A tryptophan on a helix of the target, a GIY-YIG nuclease family protein, was the landmark of this binding site. The starting binder, a nanobody, met it with framework and CDR2 side chains, while its loops reached across the neighboring strands and toward the target's N-terminal helices.

Target sequence: MKLKRCIKDSKWRKALSDVYGVYVITDKNTGKQYVGSAYGENGIFGRWSAYLKKDGYDSNEYPNTKFRTLIKEEGFKYIENNFQYAIIEIFPKSELGKNKALDREKYWKKVLRTFENGYNAN

Starting nanobody: QVQLQESGGGLVQAGGSLRLSCAASGQTSDTFMQGWFRQAPGKEREFVALILILFPRKYYADSVQGRFTISRDNAETTVYLQMNSLKPEDTAVYYCAAIPGFTITSVNGAYYWGQGTQVTVSS

A model of the two together, with the target as the first chain:
Amino acid sequence: MKLKRCIKDSKWRKALSDVYGVYVITDKNTGKQYVGSAYGENGIFGRWSAYLKKDGYDSNEYPNTKFRTLIKEEGFKYIENNFQYAIIEIFPKSELGKNKALDREKYWKKVLRTFENGYNAN
Amino acid sequence: QVQLQESGGGLVQAGGSLRLSCAASGQTSDTFMQGWFRQAPGKEREFVALILILFPRKYYADSVQGRFTISRDNAETTVYLQMNSLKPEDTAVYYCAAIPGFTITSVNGAYYWGQGTQVTVSS
């Protein structure tokens, strides 16, 4: 799983903690995609660290019925084997950067049609 | 780390065709998606077409669906945009884009842009 290697790199940890952004998750087995944004205290690093466990994909705080169904049917090992992560856009850690991340998340959901053809559920 | 060069733009009559090319060089092995955006004068840059590199999935804007075809030559890492049945509304600067995966290879953003190529469709 390439995400674990990225997060272990201390240079990348610092860089990803200091920025907000929009990212895409791609299932390389099916081509289905998920678009998300990161604007929390630890930026992209914090959000992507959560994806090392299944609660990062579907939880009471971040419900997603499509990820829930996928994990139920295929198991979390499927995600570890098939999901790839890419940063699409980076913004400053600021209120303006948060607003841009939210707006651009909506834009990329439309471009990639992730509600129709991917894993976005809400 | 990835450099993109567009070519194939120009002046064309309405109803005509153009084929844009985007040659990629540098560290291209980590690219997830490549594609095309365009920007008309006074408008925001808009999506035209994207292709997934490792899975044969293509995306098109509604305004170009059925008229434009994106394709890729894996051997040369070149992406093409075949534009048929061109309309004056397609007049814009067309930009090639590459979106990398797990590597942070962009200092100024999450993906790379070409310099743009002008397409002008006269009525």

Residues are numbered sequentially along each chain, not by an antibody scheme, which makes that tryptophan Trp108. All structures and binding changes were computed from predicted interfaces, and none was measured. Each variant was compared with its parent, the best design up to that point.

## Variant 1: F55D and I104Y

In the starting nanobody, Phe55 of CDR2 lay against the target's Thr30 and Gly31, and Ile104 of CDR3 against its Trp12 and Leu16. With aspartate and tyrosine in their places, the modelled interaction got weaker, and the parent was kept. The variant could not be placed reliably, so no contacts explained the loss.

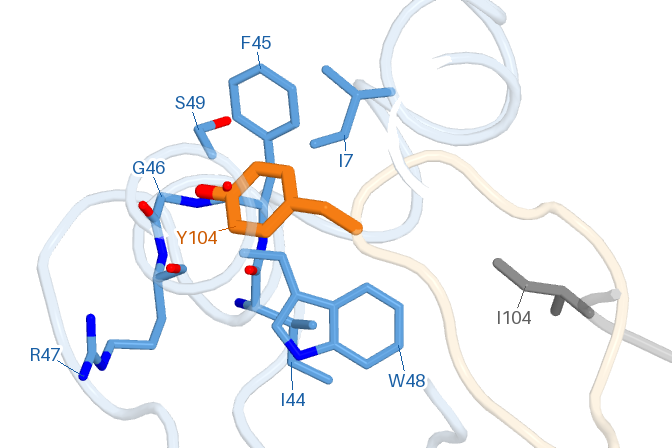
I104Y laid onto the parent's pose, with the old side chain gray, the new one orange, and target residues including Ile7, Phe45 and Trp48 blue. These views use one predicted model apiece and draw its polar contacts as dashes; the text goes by what most predictions agree on, which may be fewer bonds.

## Variant 2: F102I

Phe102 in CDR3 touched the target's Lys2, Leu3, Gln84 and Tyr85, and its backbone hydrogen-bonded to that of Tyr85. Changing it to isoleucine strengthened the modelled interaction, and this variant became the parent.

Ile102 kept the backbone bond and settled among the target's Leu3, Cys6, Trp12, Trp48 and Tyr85. A compact, branched side chain probably fitted this hydrophobic cluster better than a flat ring. In CDR2, Leu52 also reached the target's Gly31, and Arg57 bonded to the backbone of its Asn117.

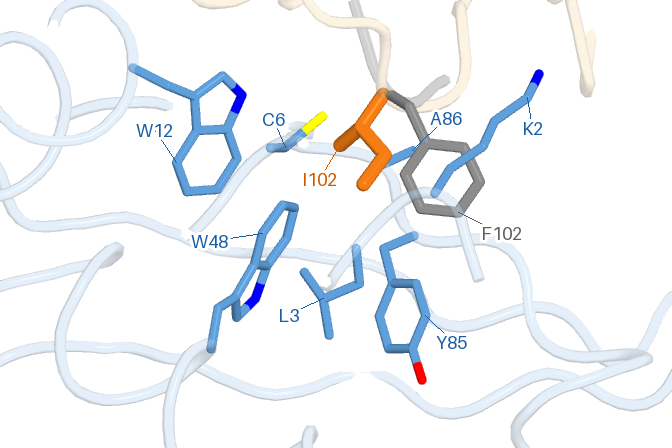
F102I among target residues Leu3, Cys6, Trp12, Trp48 and Tyr85.

## Variant 3: G101I

Isoleucine next replaced Gly101 of CDR3, which had only grazed the target strand from Gln84 to Ala86. The modelled interaction grew stronger, and the mutation was carried forward.

Ile101 rested on the target's Gln84, while its neighbor Ile102 traded the target's Leu3 and Cys6 for Ile87. The added side chain may have covered more of the strand, and removing a flexible glycine may have steadied the loop.

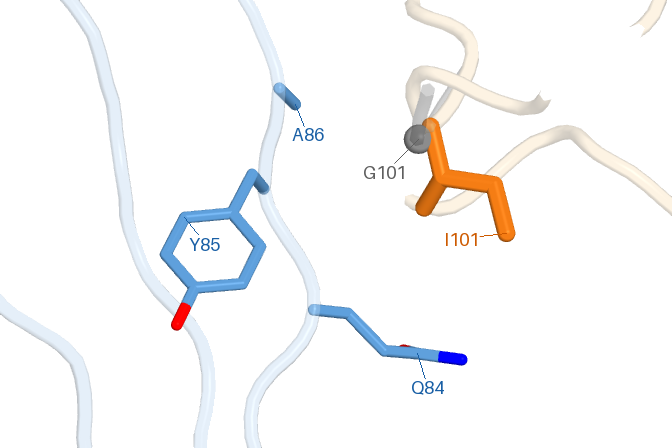
G101I beside target residues Gln84, Tyr85 and Ala86.

## Variant 4: M33N, L52F and N108G

These mutations spanned the three loops. Met33 in CDR1 had touched the target's Leu112, Leu52 in CDR2 had touched its Gln33, and Asn108 in CDR3 had no lasting partner. The modelled interaction became much weaker, and the set was dropped. No dependable pose emerged. Losing methionine's nonpolar contact was one possible cost, but it could not be separated from the other changes.

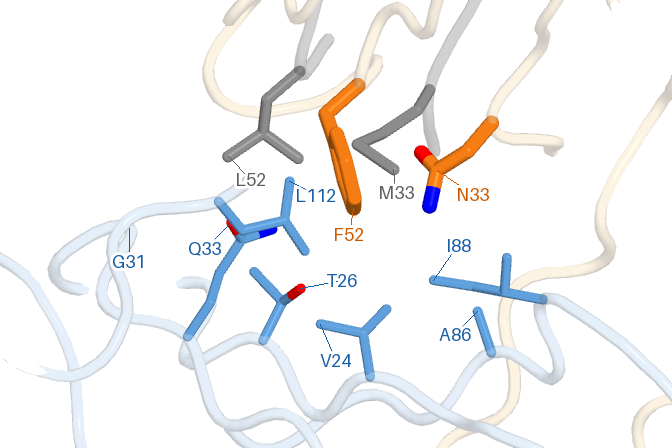
L52F and M33N with target residues including Thr26, Gln33 and Leu112.

## Variant 5: F32Y, G109N and Y111D

All three original residues faced the target's strands: Phe32 of CDR1 covered Val24 and Ala86, while in CDR3 Gly109 brushed Ile87 and Tyr111 leaned on Ile88. Together the mutations weakened the modelled interaction, so the parent stood.

Tyr32 preserved the ring's packing and added a hydrogen bond to the target's Thr26, but Asn109 and Asp111 found no steady partners. Among other shifts, the binder's Asp62 gained a salt bridge to the target's Arg113, while binder residues Met33, Leu54 and Tyr59 lost contacts. The lost packing may have outweighed the polar gains.

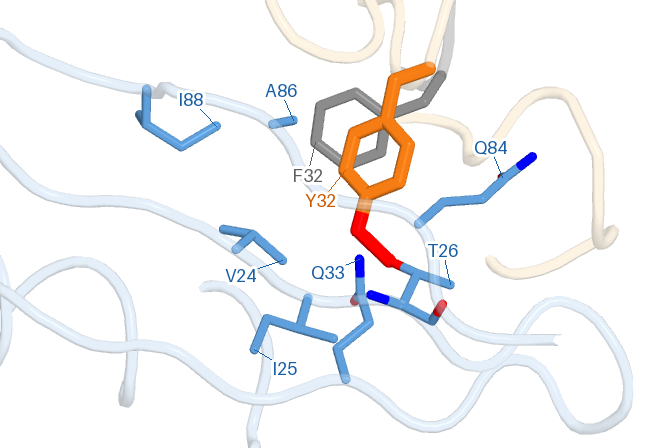
F32Y with target residues including Val24, Thr26 and Ala86.

## Variant 6: I99Q

Ile99 of CDR3, which sat against the target's Ile88, was changed to glutamine. A far weaker modelled interaction resulted, and the variant was set aside. There was no trustworthy pose to inspect. In this parent's arrangement, the contact between isoleucines may have provided support that a polar amide could not replace.

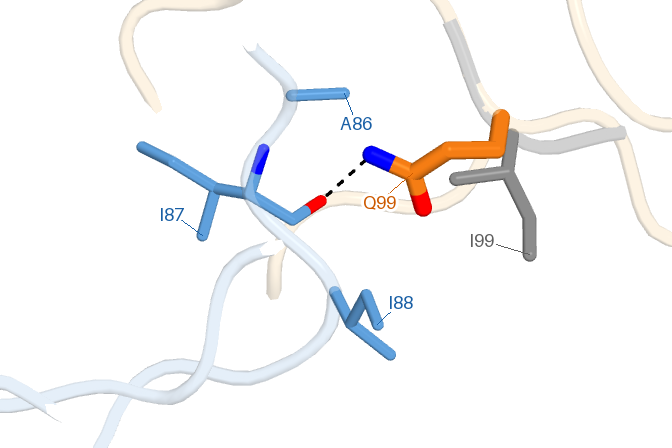
I99Q beside target residues Ala86, Ile87 and Ile88.

## Variant 7: L52F

Here L52F was made alone, enlarging the CDR2 leucine that touched the target's Gln33. The modelled interaction weakened, and leucine stayed.

Phe52 reached the target's Thr26 as well as Gln33, but the binder's Phe55 lost the target's Asn29, and Ile104 lost its Cys6. The ring seemed to gain local contact at the expense of fit elsewhere.

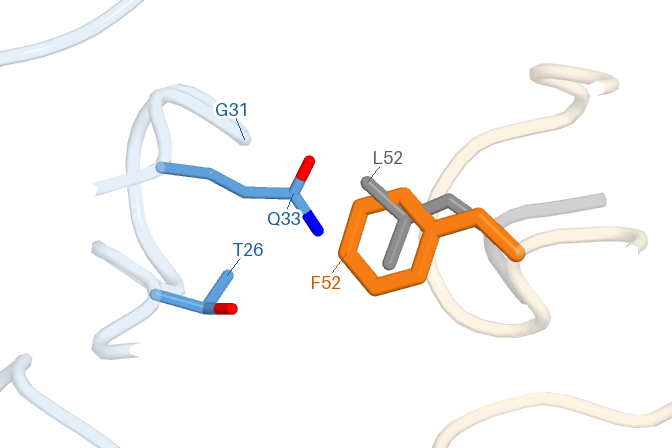
L52F with target residues Thr26, Gly31 and Gln33.

## Variant 8: Y59R

Tyr59 of CDR2 hydrogen-bonded to the target's Gln33 and lay across its Val111 and Leu112. Arginine at this position made the modelled interaction weaker and was not retained.

Arg59 still touched both hydrophobic residues, and it bonded to the target's Asn117 and Leu112 backbone. However, it gave up Gln33 and pressed against the target's Arg113, where repulsion between positive charges probably offset the new bonds. The binder's Met33 and Leu54 also lost contacts.

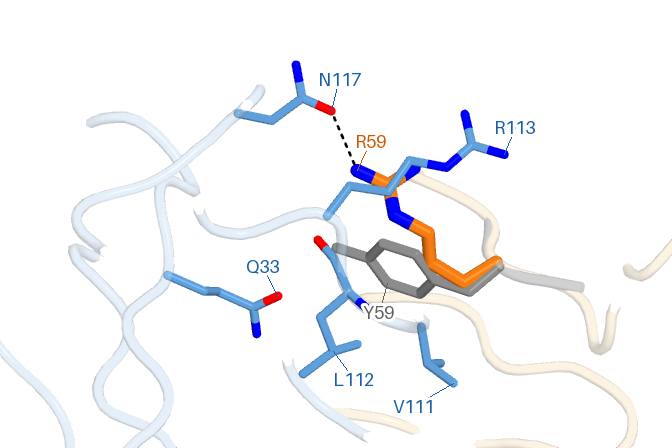
Y59R with target residues Gln33, Val111, Leu112, Arg113 and Asn117.

## Variant 9: Y111D

On its own, Y111D removed the CDR3 ring that leaned on the target's Ile88. The modelled interaction was weaker than that of the parent, which was kept.

Asp111 made no lasting contact, and the nanobody shifted. As in variant 5, its Asp62 paired with the target's Arg113 while its Leu54 and Tyr59 lost packing, so Y111D could account for part of that earlier result. A short, charged side chain was probably a poor partner for the target's nonpolar Ile88.

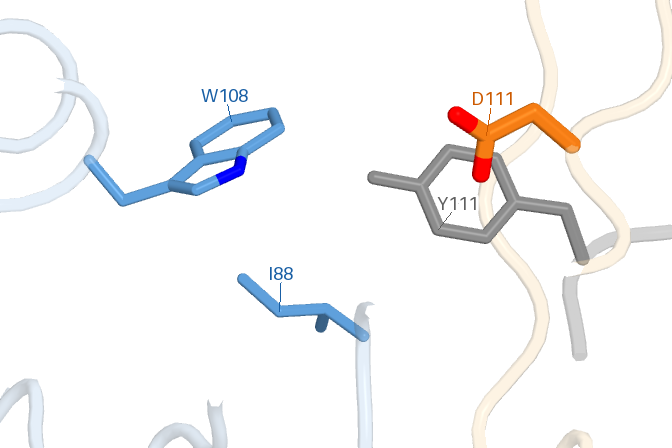
Y111D with target residues Ile88 and Trp108.

## Variant 10: L50G and G109Q

Leu50 of CDR2 rested on the target's Trp108, whereas Gly109 of CDR3 only skimmed its Ile87. Mutating both weakened the modelled interaction sharply, and neither change was kept.

Gly50 had no steady contact, and Gln109 scarcely reached the target's Ile90. Other contacts rearranged, including a new salt bridge from the binder's Glu44 to the target's Lys100. A gap beside the tryptophan was a plausible cause of the loss, although L50G was not tested alone.

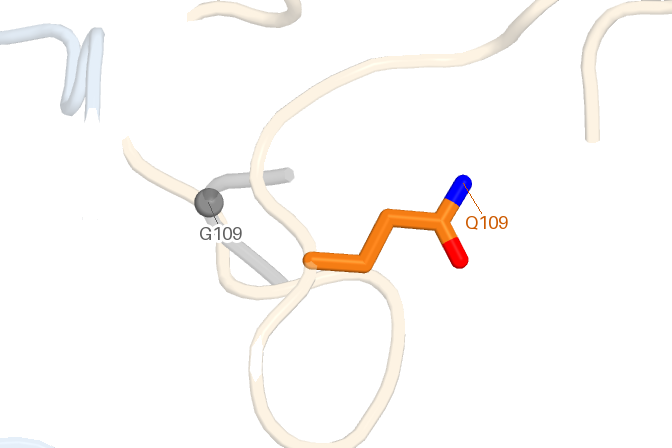
G109Q with the parent laid onto the new pose and no target residue near enough to draw.

## Variant 11: L50Q, L52P and I104W

In the parent, Leu50 and Leu52 of CDR2 touched the target's Trp108 and Gln33, respectively, and Ile104 of CDR3 touched its Arg5 and Cys6. The triple mutant had a much weaker modelled interaction and was discarded. Its position on the target was uncertain. A polar group beside the tryptophan or a proline distorting CDR2 might have contributed, but no single mutation could be blamed.

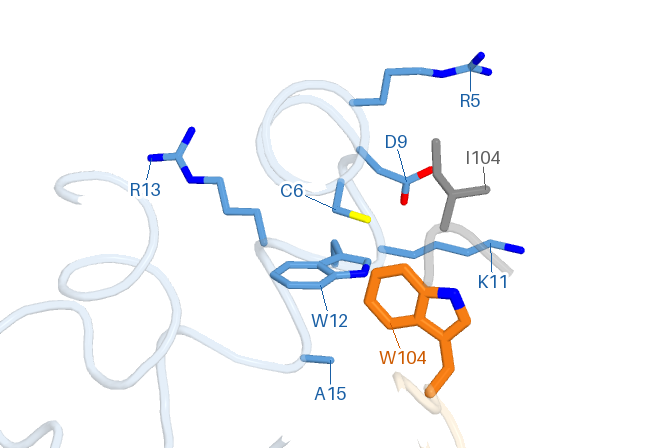
I104W laid onto the parent's pose, near target residues including Arg5, Cys6, Asp9 and Trp12.

## Variant 12: L50W

Tryptophan replaced the binder's Leu50, the CDR2 partner of the target's Trp108. This left the modelled interaction weaker, and leucine was retained.

Trp50 still met Trp108, but the binder's Met33, Leu52 and Ile102 lost the target's Leu112, Gln33 and Ile87, respectively. The bulky ring may have propped the surfaces apart, suggesting that size mattered here as well as hydrophobicity.

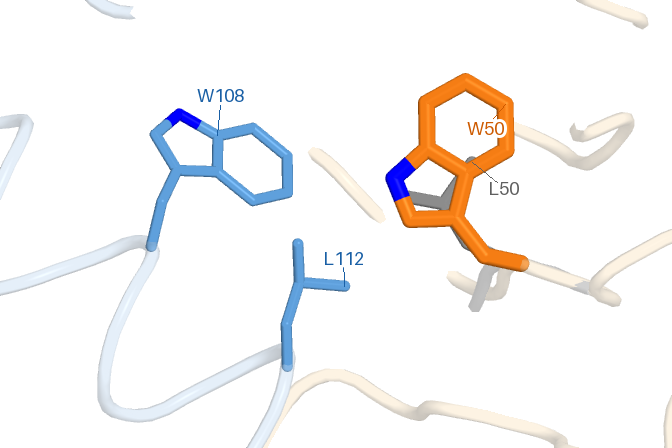
L50W with target residues Trp108 and Leu112.

## Variant 13: R57T

Arg57 of CDR2 hydrogen-bonded to the target backbone at Gly31 and Asn117. When it was shortened to threonine, the modelled interaction got weaker, so arginine remained.

Thr57 made only glancing contact with Gly31, and the nearby binder residues Leu54 and Phe55 let go of the target's Lys28 and Asn29. Threonine was probably too short to span the backbone groups that arginine had linked.

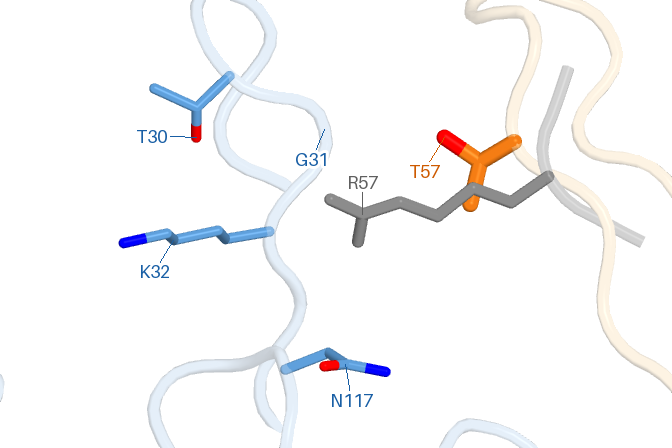
R57T with target residues Thr30, Gly31, Lys32 and Asn117.

## Variant 14: F32N and Y111F

Asparagine replaced Phe32 of CDR1, which covered the target's Val24 and Ala86, and phenylalanine replaced Tyr111 of CDR3, which leaned on its Ile88. The modelled interaction became far stronger, making this variant the parent.

Asn32 hydrogen-bonded to the target's Thr26 and still touched Ala86, while Phe111 contacted both Ile88 and Trp108 of the target. The binder's Leu52 also reached Thr26, and Ile104 moved from the target's Cys6 to Asp9. A small amide may have suited the partly polar strand surface, and a ring without a hydroxyl the hydrophobic patch. Neither mutation was tested separately, so the gain belonged to the pair.

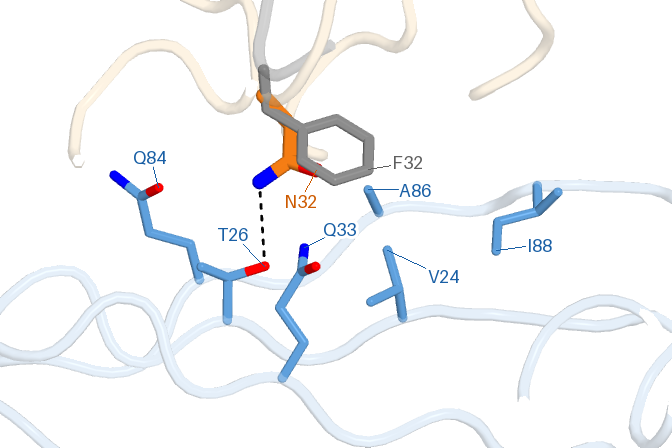
F32N with target residues including Val24, Thr26 and Ala86.

## Variant 15: I99Q, T103N and I104W

All three mutations lay in CDR3. In the current parent, Ile99 only brushed the target's Ala86 and Ile87, Thr103 skimmed its Cys6 and Trp12, and Ile104 rested on its Arg5 and Asp9. The combination strengthened the modelled interaction and was kept.

Gln99 lay against the target's Ala86 and bonded to the Ile87 backbone. Asn103 remained marginal, while Trp104 spread over the target's Lys2, Arg5 and Cys6. The binder's Asp30 gained a salt bridge to Lys2, although Asn32 lost the target's Ala86 and Phe111 its Trp108.

I99Q had been very costly alone, and I104W had appeared in a discarded set. Context was the likely difference: Ile99 had already left the target's Ile88 in this parent, so glutamine may have had less packing to replace. The individual contributions remained unresolved.

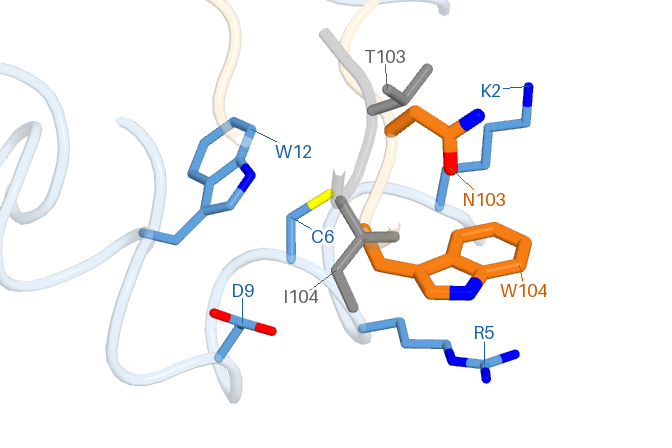
I104W and T103N with target residues Lys2, Arg5, Cys6, Asp9 and Trp12.

## The resulting design

Variant 15 was the best design overall, with a confidently predicted interface and a far stronger modelled interaction than the start. It carried F32N, I99Q, G101I, F102I, T103N, I104W and Y111F.

Final nanobody: QVQLQESGGGLVQAGGSLRLSCAASGQTSDTNMQGWFRQAPGKEREFVALILILFPRKYYADSVQGRFTISRDNAETTVYLQMNSLKPEDTAVYYCAAQPIINWTSVNGAFYWGQGTQVTVSS

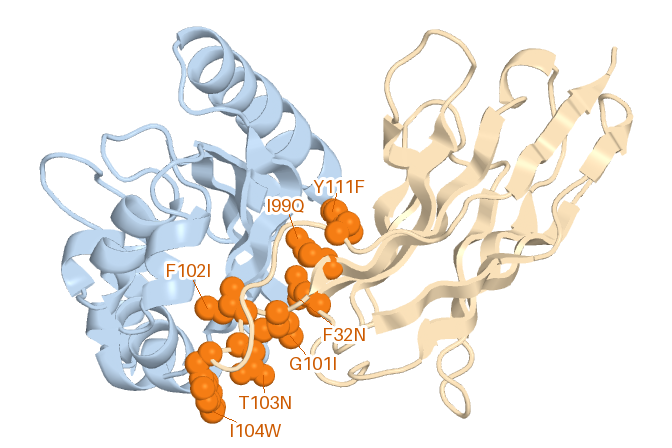
The whole final complex, with the target pale blue, the binder pale orange, and side chains that differ from the start as orange spheres.

## What the target asked of a binder

The predictions favored well-fitted hydrophobic side chains in two regions. Around the target's Trp108, Val111 and Leu112, these were the binder's Met33, Phe37, Phe47, Tyr59 and a medium-sized leucine at position 50. In the target's Trp12 and Trp48 cluster, isoleucine was preferred to phenylalanine at binder position 102, supported by Ile101 on the adjacent strand. Binder position 111 was best served by an aromatic ring against the target's Ile88.

The favored polar groups had specific partners: the binder's long Arg57 reached the target backbone, and Tyr59 bonded to its Gln33. The binder's amides at 32 and 99 and broad tryptophan at 104 were favored only within combinations.

The predictions argued against extra bulk at binder positions 50 and 52, a short side chain at 57, a positive charge at 59, and aspartate at 111. New hydrogen bonds or salt bridges did not by themselves improve modelled binding, and they often appeared in variants that had given up established packing.